# Fitting a nanobody to Nodulation protein L

A bulky tryptophan, set in a loop, is the landmark of this site on Nodulation protein L. The binder is a nanobody, with variable loops CDR1, CDR2 and CDR3 on a supporting framework. All structures and outcomes here come from computer prediction, and real binding may differ.

Target sequence: MSERARMLAGDPYDANDPELVGLRQAAEARCQALASSSPFDEAARRAILVALFGRGGETVGVHPPFWCDYGVHIELGDRVFFNVNCVVLDVCPVRIGSGTMFGPGVQILTATHPLDAIERRGRESGRPITIGDDVWVGGGAIILPGVTVGARSVVGAGSVVTRDVPDDVVVAGNPCRVIRRLWPGTA

Starting nanobody: QVQLQESGGGLEQPGGSLRLSCATSGVTSPIILSGWYRQAPGKQRELVATFLWSGVTRYADFVEGRFTISRDNAKNTVYLQMNGLRPEDTAVYYCHAWSFDLVTHVSDDYWGQGTQVTVSS

This is the structural model for those sequences.
């Protein structure tokens, strides 16, 4: 089993594996190319975005700068938007539904390290993140490993999402709490 | 100060149509949820339809496809198009808005004063 397969499965893996190093170098180069590209050259930007993301680069909007570990482990639905300074650590898969938008400085973090200092020296691991359709994530929010954010939900700016968020809610805070259910109606 | 002003109610025959309007003014935070509620005499207020910030609409089961909620952002107005009216639709209709400031996390509910809809039997 390759180190990439271990990484994607959420198993402890060696981040210095040559395949993984090469993939991160490619992603870094693409993120740098996007940041230096002209905002007036839409075709050049589109080509970079299609190459960067594993899926959905055809319709994604990104205001640079943008950073990710791999890019190819990020799967997007249609018309996803990332405002400036978003970070996606896709050591495990990140799936984001259509129409979802991210405010400035949002962090989507699949990566984690063991608390044990000895284990920490040797291996990393991660847990996948899924974000539904039509989600609005406020600027500066942090989405932690293994979280699912349900469709049509809103995450208040600066929130730390530590647990799954249901469909059709507004959540906010650190740790994030449900503020309001958006259906059925009030309360 | 936020104000919601309903209009468009009145008396109608079974099978007829009415269009309710809810004009919103004074809003300083994003409106995340808009909706219409109704209250018949002696009954509790019940949800009729909602319009989410994302454009998603939802309806109570009793609507049975007869009503349509929509929004005109340029006019800050939410509409309820009511077709196929029935005597049991007779009620005071209230518009509702819920705001949420994504930065401060402050939220508020706003209600209109209501507009009467009467469908003759």
């Amino acid at each position: 089993m390759s180190e990439r397969a271990r990484m994607l499965a959420g198993d402890p893996y060696d981040a210095n594996d040559p395949e993984l190093v090469g993939l991160r170098q490619a992603a870094e180069a693409r993120c740098q190319a996007l940041a230096s590209s002209s905002p007036f050259d839409e075709a050049a930007r589109r080509a970079i975005l299609v190459a960067l993301f594993g899926r959905g680069g055809e319709t994604v909007g990104v205001h640079p700068p943008f950073w990710c570990d791999y890019g190819v482990h990020i799967e997007l639905g249609d018309r996803v938007f990332f405002n400036v300074n978003c970070v996606v650590l896709d050591v495990c898969p990140v799936r984001i539904g259509s129409g979802t938008m991210f405010g400035p400085g949002v962090q989507i973090l699949t990566a984690t390290h063991p608390l044990d200092a000895i284990e920490r020296r040797g291996r990393e691991s991660g847990r996948p993140i899924t974000i539904g359709d039509d989600v609005w994530v406020g600027g500066g929010a942090i989405i932690l490993p293994g979280v699912t954010v349900g469709a049509r939900s809103v995450v208040g700016a600066g929130s730390v999402v530590t647990r799954d968020v249901p469909d059709d809610v507004v959540v906010a805070g650190n740790p994030c709490r449900v503020i309001r259910r958006l259906w059925p109606g009030t309360a | 100060q936020v104000q919601l002003q309903e209009s468009g109610g009145g008396l109608e025959q079974p099978g007829g149509s009415l269009r309710l309007s809810c004009a919103t003014s004074g809003v300083t935070s994003p409106i995340i949820l808009s909706g219409w509620y109704r209250q018949a005499p002696g009954k509790q207020r019940e949800l009729v339809a909602t319009f989410l910030w994302s454009g998603v609409t939802r309806y109570a089961d009793f609507v049975e496809g007869r009503f349509t909620i929509s929004r005109d952002n340029a006019k800050n107005t939410v509409y309820l198009q009511m077709n196929g009216l029935r005597p049991e639709d007779t009620a005071v209709y209230y518009c509702h808005a819920w705001s949420f400031d994504l930065v401060t996390h402050v939220s508020d509910d706003y209600w209109g004063q209501g507009t009467q809809v009467t469908v003759s039997s």

Residues are numbered sequentially along each chain, not by an antibody scheme. Each variant makes an edit to the baseline, the best nanobody so far, and is compared with it.

## 1. What does Leu52Tyr do in CDR2?

Result: The modelled interface improves, and this variant becomes the baseline. Leucine packs against target Leu182. Tyrosine keeps that contact, reaches Arg152 and Asp168, and hydrogen-bonds to Asp168. A ring tipped with a hydroxyl seems suited to this border between greasy and charged surface. Elsewhere, binder Tyr37 gains a hydrogen bond to the target's Gly185 backbone, and binder Trp111 meets Ala187.

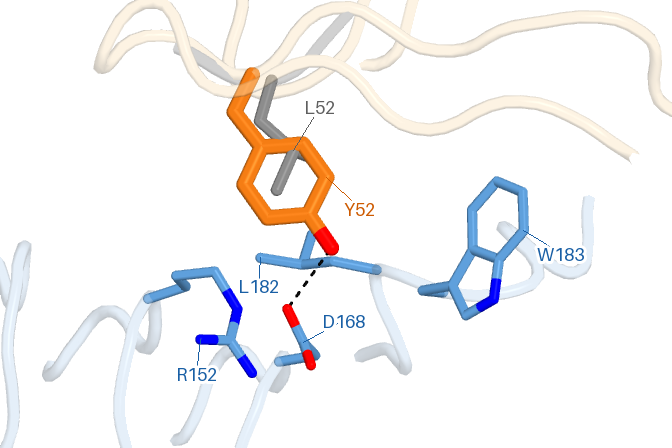
Leu52Tyr with target Arg152, Asp168 and Leu182, showing the old side chain in gray, the new in orange and the target in blue. Dashes in these pictures mark polar contacts in a single prediction; the text goes by what most predictions agree on, which may be fewer bonds.

## 2. How does Pro30Ser affect CDR1?

Result: The modelled interface is essentially unchanged, so the baseline stays. Proline rests against target Trp136, whereas serine finds no lasting partner. That peripheral contact appears dispensable.

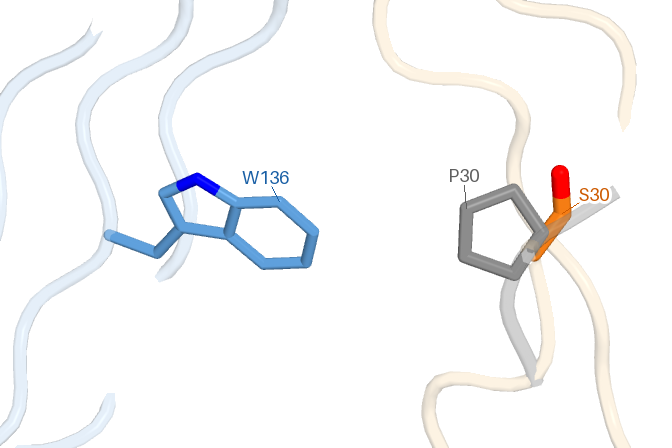
Pro30Ser beside target Trp136.

## 3. What follows from Leu102Val in CDR3?

Result: The edit makes the modelled interface deteriorate and is dropped. Valine preserves the contact with target Trp136 and the backbone hydrogen bond to Ala157, but packs on Gly156 and Ala157 in place of Val154. Leucine's extra length probably helps it cover the hydrophobic Trp136 and Val154 together.

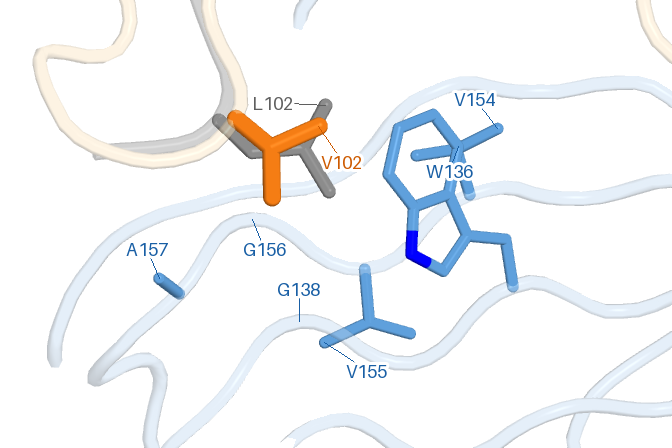
Leu102Val with target Trp136, Val154, Gly156 and Ala157.

## 4. What happens with Ile32Leu in CDR1?

Result: The modelled interface deteriorates sharply, and isoleucine stays. It lies against target Trp136, while leucine touches Val154 instead. Binder Pro30 also leaves Trp136, and the Tyr37 and Trp111 contacts disappear. The two side chains have the same size but branch differently, so shape probably matters here.

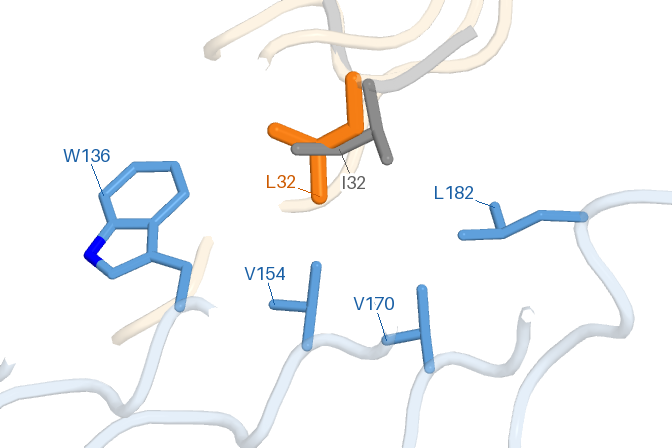
Ile32Leu with target Trp136 and Val154.

## 5. How does Phe100Ala fare in CDR3?

Result: A large deterioration of the modelled interface rules this variant out. The phenylalanine ring covers target Gly156 and Val170, and alanine holds no consistent contact. Glycine has no side chain, so it leaves room that a ring can fill and a methyl group probably cannot.

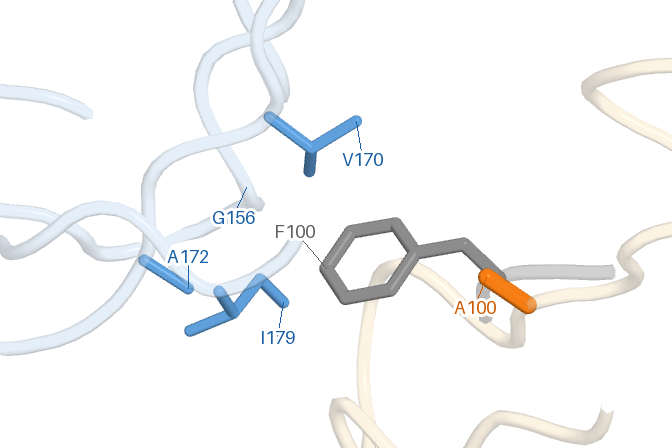
Phe100Ala with target Gly156 and Val170.

## 6. What does Tyr59Leu do in CDR2?

Result: The modelled interface holds about level, and the edit is not kept. Tyrosine and leucine both just graze target Trp183, which suggests little depends on this side chain. Binder Tyr37 and Trp111 lose their contacts near the target's C-terminus without evident cost.

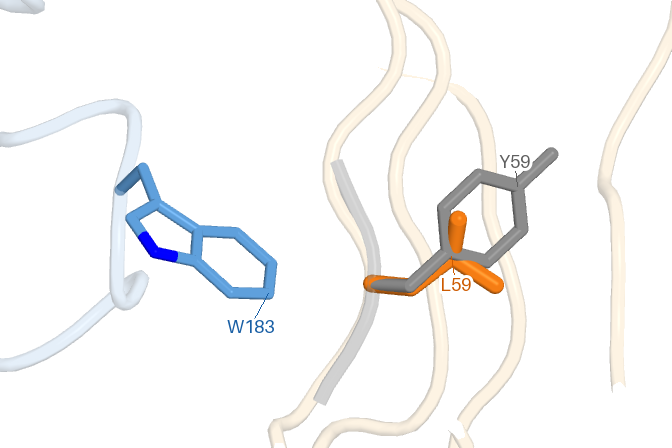
Tyr59Leu beside target Trp183.

## 7. What comes of Trp53Asn in CDR2?

Result: The modelled interface deteriorates severely, and the baseline stands. The binder's tryptophan spreads over target Trp136, Arg152 and Val154. With small, polar asparagine, the nanobody cannot be placed reliably, so no new contacts can be described. The broad ring likely acts as an anchor.

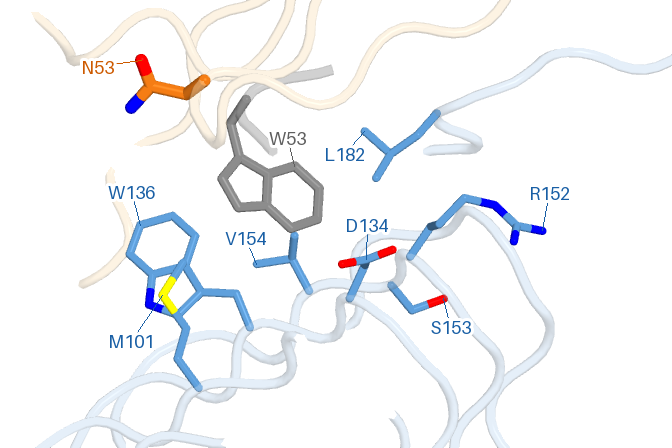
Trp53Asn with target Trp136, Arg152 and Val154.

## 8. How does Arg58Gln affect CDR2?

Result: With glutamine, the modelled interface deteriorates, so arginine remains. Arginine forms a salt bridge with target Asp168 and packs on Trp183, though it sits near the similarly charged Arg152. Glutamine removes that repulsion and both packs on and hydrogen-bonds to Trp183, but gives up the salt bridge. Binder Tyr52 also loses its packing on Asp168. Pairing with the aspartate seems to outweigh the nearby positive charge.

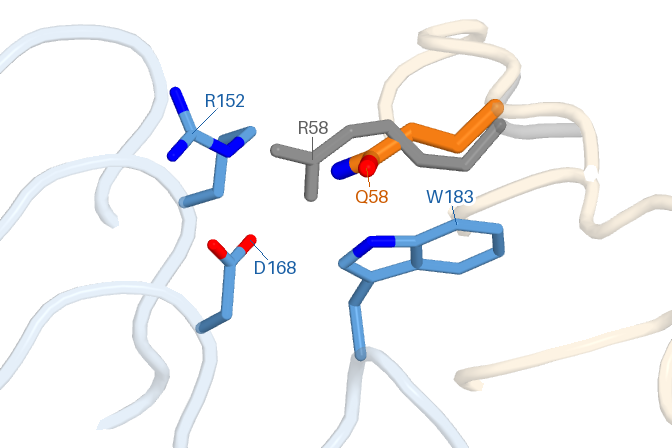
Arg58Gln with target Arg152, Asp168 and Trp183.

## 9. What follows from Trp98Tyr in CDR3?

Result: This edit improves the modelled interface and joins Leu52Tyr in the baseline. Tryptophan packs on target Val170, Ile179 and Arg180; tyrosine exchanges Ile179 for Leu182. Binder Ile32 and Phe100 now reach target Val154, and binder Ser54 meets Asp134. The smaller ring may let the loops settle closer while still covering hydrophobic surface.

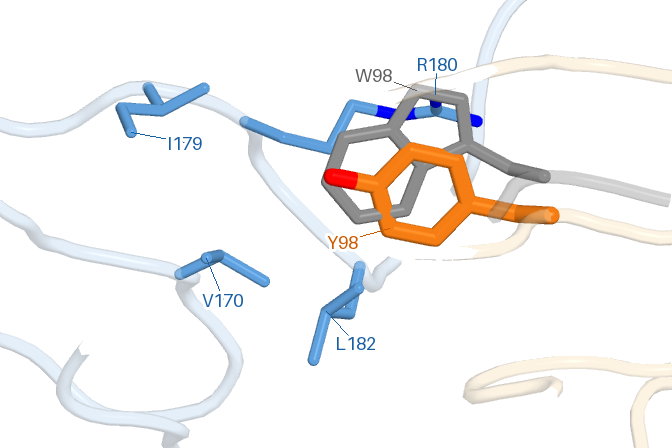
Trp98Tyr with target Val170, Ile179, Arg180 and Leu182.

## 10. What happens with Val103Trp in CDR3?

Result: Little changes in the modelled interface, and valine is retained. It only brushes target Ala157, whereas tryptophan lies against Ala157 and Gly139. Meanwhile binder Leu102 loses target Val154, which may cancel any gain from the added bulk.

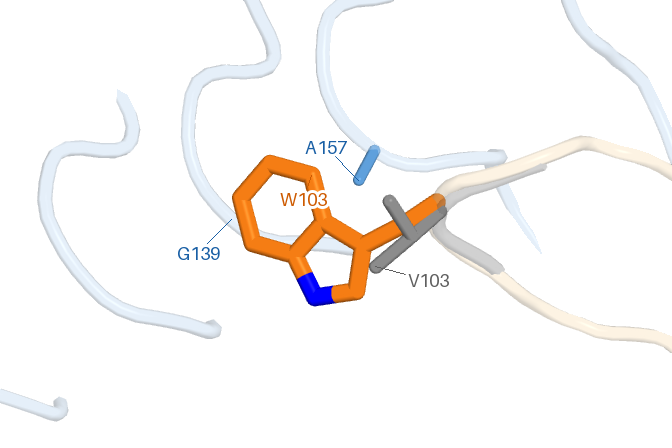
Val103Trp with target Gly139 and Ala157.

## 11. How does Phe100Ser fare in CDR3?

Result: The modelled interface deteriorates greatly, and the edit is discarded. In the current baseline, phenylalanine spans target Val154, Gly156, Val170 and Ile179. Serine keeps hold of none of them, and binder Ile32 slips off Val154. Like alanine, serine appears too small for this hydrophobic patch.

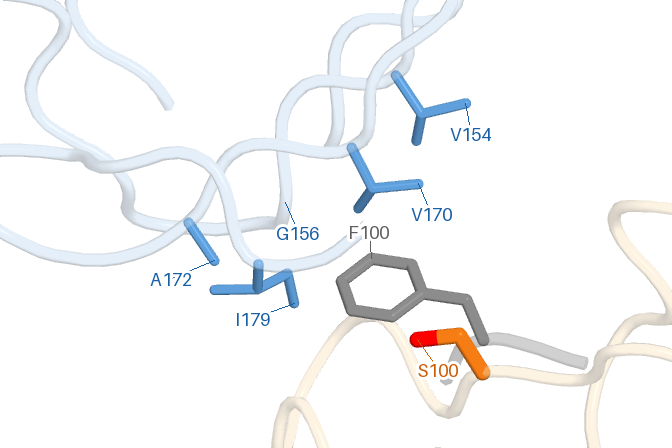
Phe100Ser with target Val154, Gly156, Val170 and Ile179.

## 12. What does His105Asn do in CDR3?

Result: Histidine stays, because the modelled interface deteriorates. Both side chains touch target Gly156 and hydrogen-bond to the Ala157 backbone, but only histidine also packs on Ala172. Binder Ile32 again loses Val154. The ring seems to supply packing that the amide cannot match.

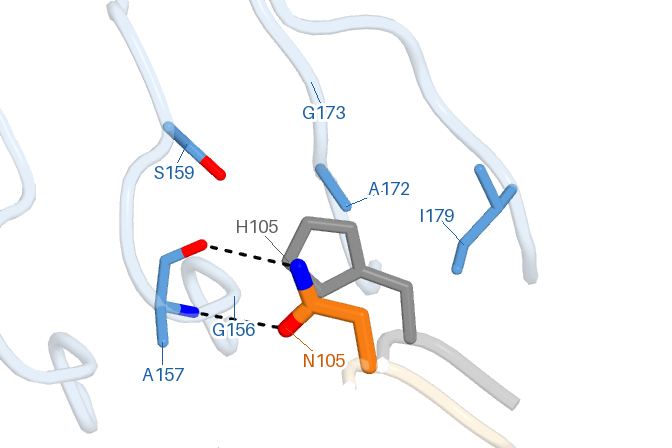
His105Asn with target Gly156, Ala157 and Ala172.

## 13. What comes of Phe100Gln in CDR3?

Result: The modelled interface deteriorates steeply, leaving the baseline in place. Glutamine merely skims target Val170 and Ile179, missing Val154 and Gly156, and binder Ile32 parts from Val154. Since a longer polar chain also fails to replace the ring, the patch probably needs both bulk and a nonpolar face.

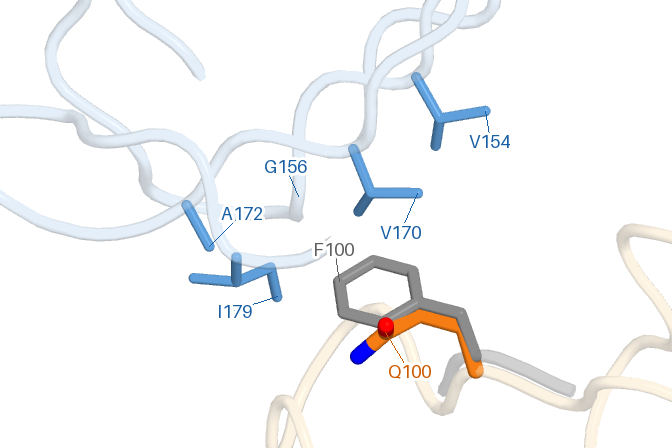
Phe100Gln with target Val154, Gly156, Val170 and Ile179.

## 14. How does Tyr52Met affect CDR2?

Result: This variant is set aside, as the modelled interface deteriorates markedly. Methionine still packs on target Arg152 and Leu182, but cannot make tyrosine's hydrogen bond to Asp168. Binder Ile32 loses Val154 too. As in the comparison with leucine, the ring and its hydroxyl appear to offer more than hydrophobic packing alone.

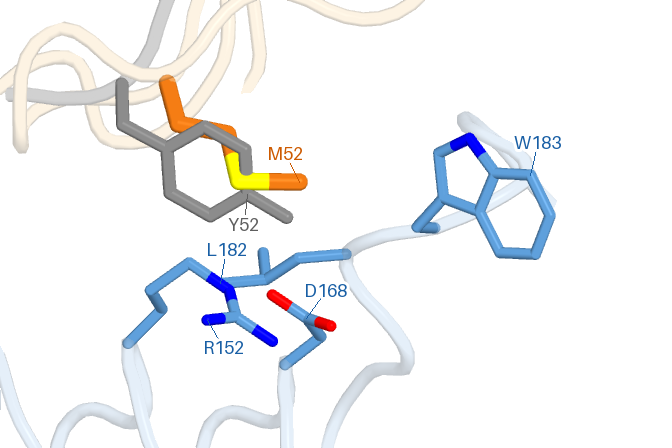
Tyr52Met with target Arg152, Asp168 and Leu182.

## 15. What follows from Tyr98His in CDR3?

Result: The modelled interface deteriorates, so tyrosine is kept. Histidine stays against target Arg180 and adds a hydrogen bond to it, but lets go of Val170 and Leu182. Binder Pro30 and Ile32 leave Trp136, and Ile32 also leaves Val154. The new bond apparently does not repay the lost hydrophobic cover.

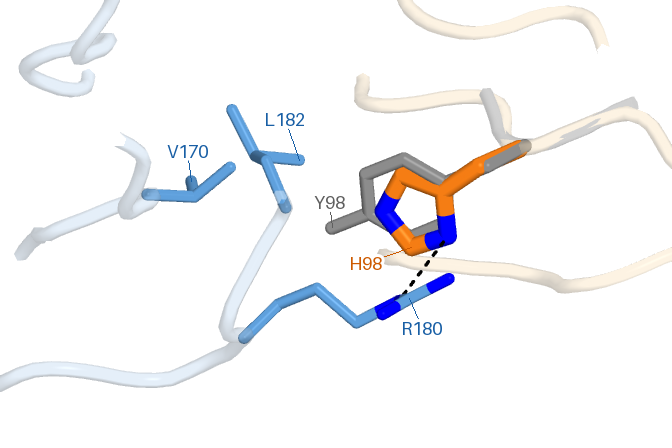
Tyr98His with target Val170, Arg180 and Leu182.

## 16. What happens with Tyr52Asn in CDR2?

Result: Asparagine makes the modelled interface deteriorate and is not adopted. It can form hydrogen bonds, yet seems too short to engage tyrosine's target partners, Arg152, Asp168 and Leu182. CDR1 also loses its hold on Trp136 and Val154, while binder Val56 and Arg58 gain packing on Asp134 and Arg152 respectively. The contacts do not clearly explain why this costs less than methionine.

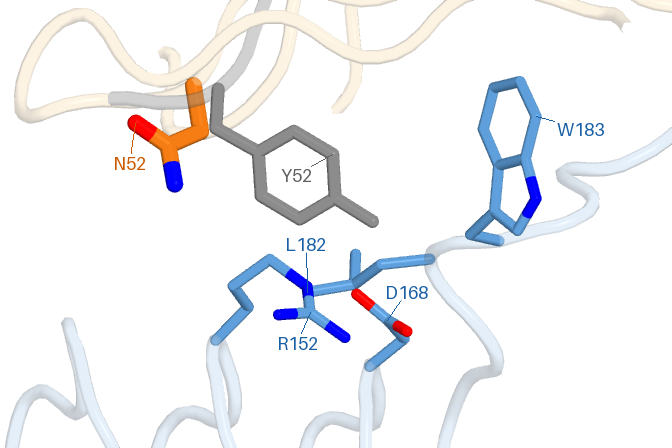
Tyr52Asn with target Arg152, Asp168 and Leu182.

## 17. How does Ser54Pro fare in CDR2?

Result: The modelled interface deteriorates, and serine remains. Proline keeps serine's contact with target Asp134 and adds Arg152, and binder His96 gains a hydrogen bond to Arg180. However, CDR1 again comes away from Trp136 and Val154. Proline's constrained backbone may shift how the nanobody sits.

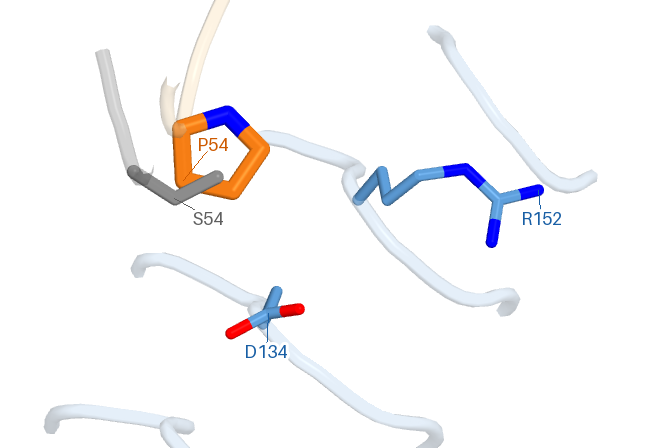
Ser54Pro with target Asp134 and Arg152.

## What does this target want from a binder?

The best design is variant 9, carrying Leu52Tyr + Trp98Tyr. Its modelled interface is greatly improved over the start and is predicted with confidence.

Final nanobody: QVQLQESGGGLEQPGGSLRLSCATSGVTSPIILSGWYRQAPGKQRELVATFYWSGVTRYADFVEGRFTISRDNAKNTVYLQMNGLRPEDTAVYYCHAYSFDLVTHVSDDYWGQGTQVTVSS

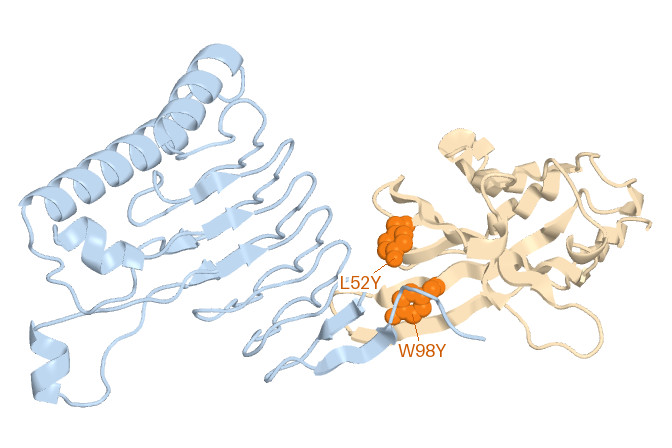
The final complex, with the target pale blue, the nanobody pale orange and the side chains changed by Leu52Tyr + Trp98Tyr as orange spheres.

The predictions favor close hydrophobic cover of target Trp136 and Val154, supplied by the binder's broad Trp53, branched Ile32 and Leu102. The adjoining patch around target Gly156, Val170 and Ile179 calls for a nonpolar ring, Phe100. At binder position 98, tyrosine suits target Val170, Arg180 and Leu182 better than either tryptophan or histidine.

At the polar edges, the predictions favor side chains that pack and bond at once. Binder Tyr52 and Arg58 engage target Asp168 while resting on Leu182 and Trp183 respectively, and binder His105 bonds to the Ala157 backbone while touching Ala172. Binder Asp109 forms a salt bridge with target Arg180, though no variant tests it.

Binder positions 30, 59 and 103 tolerate the edits tried. The changes to avoid, on these predictions, are small or polar replacements for the rings at 52, 53 and 100, methionine at 52, reshaping Ile32 or shortening Leu102, removing the charge at 58, and proline at 54.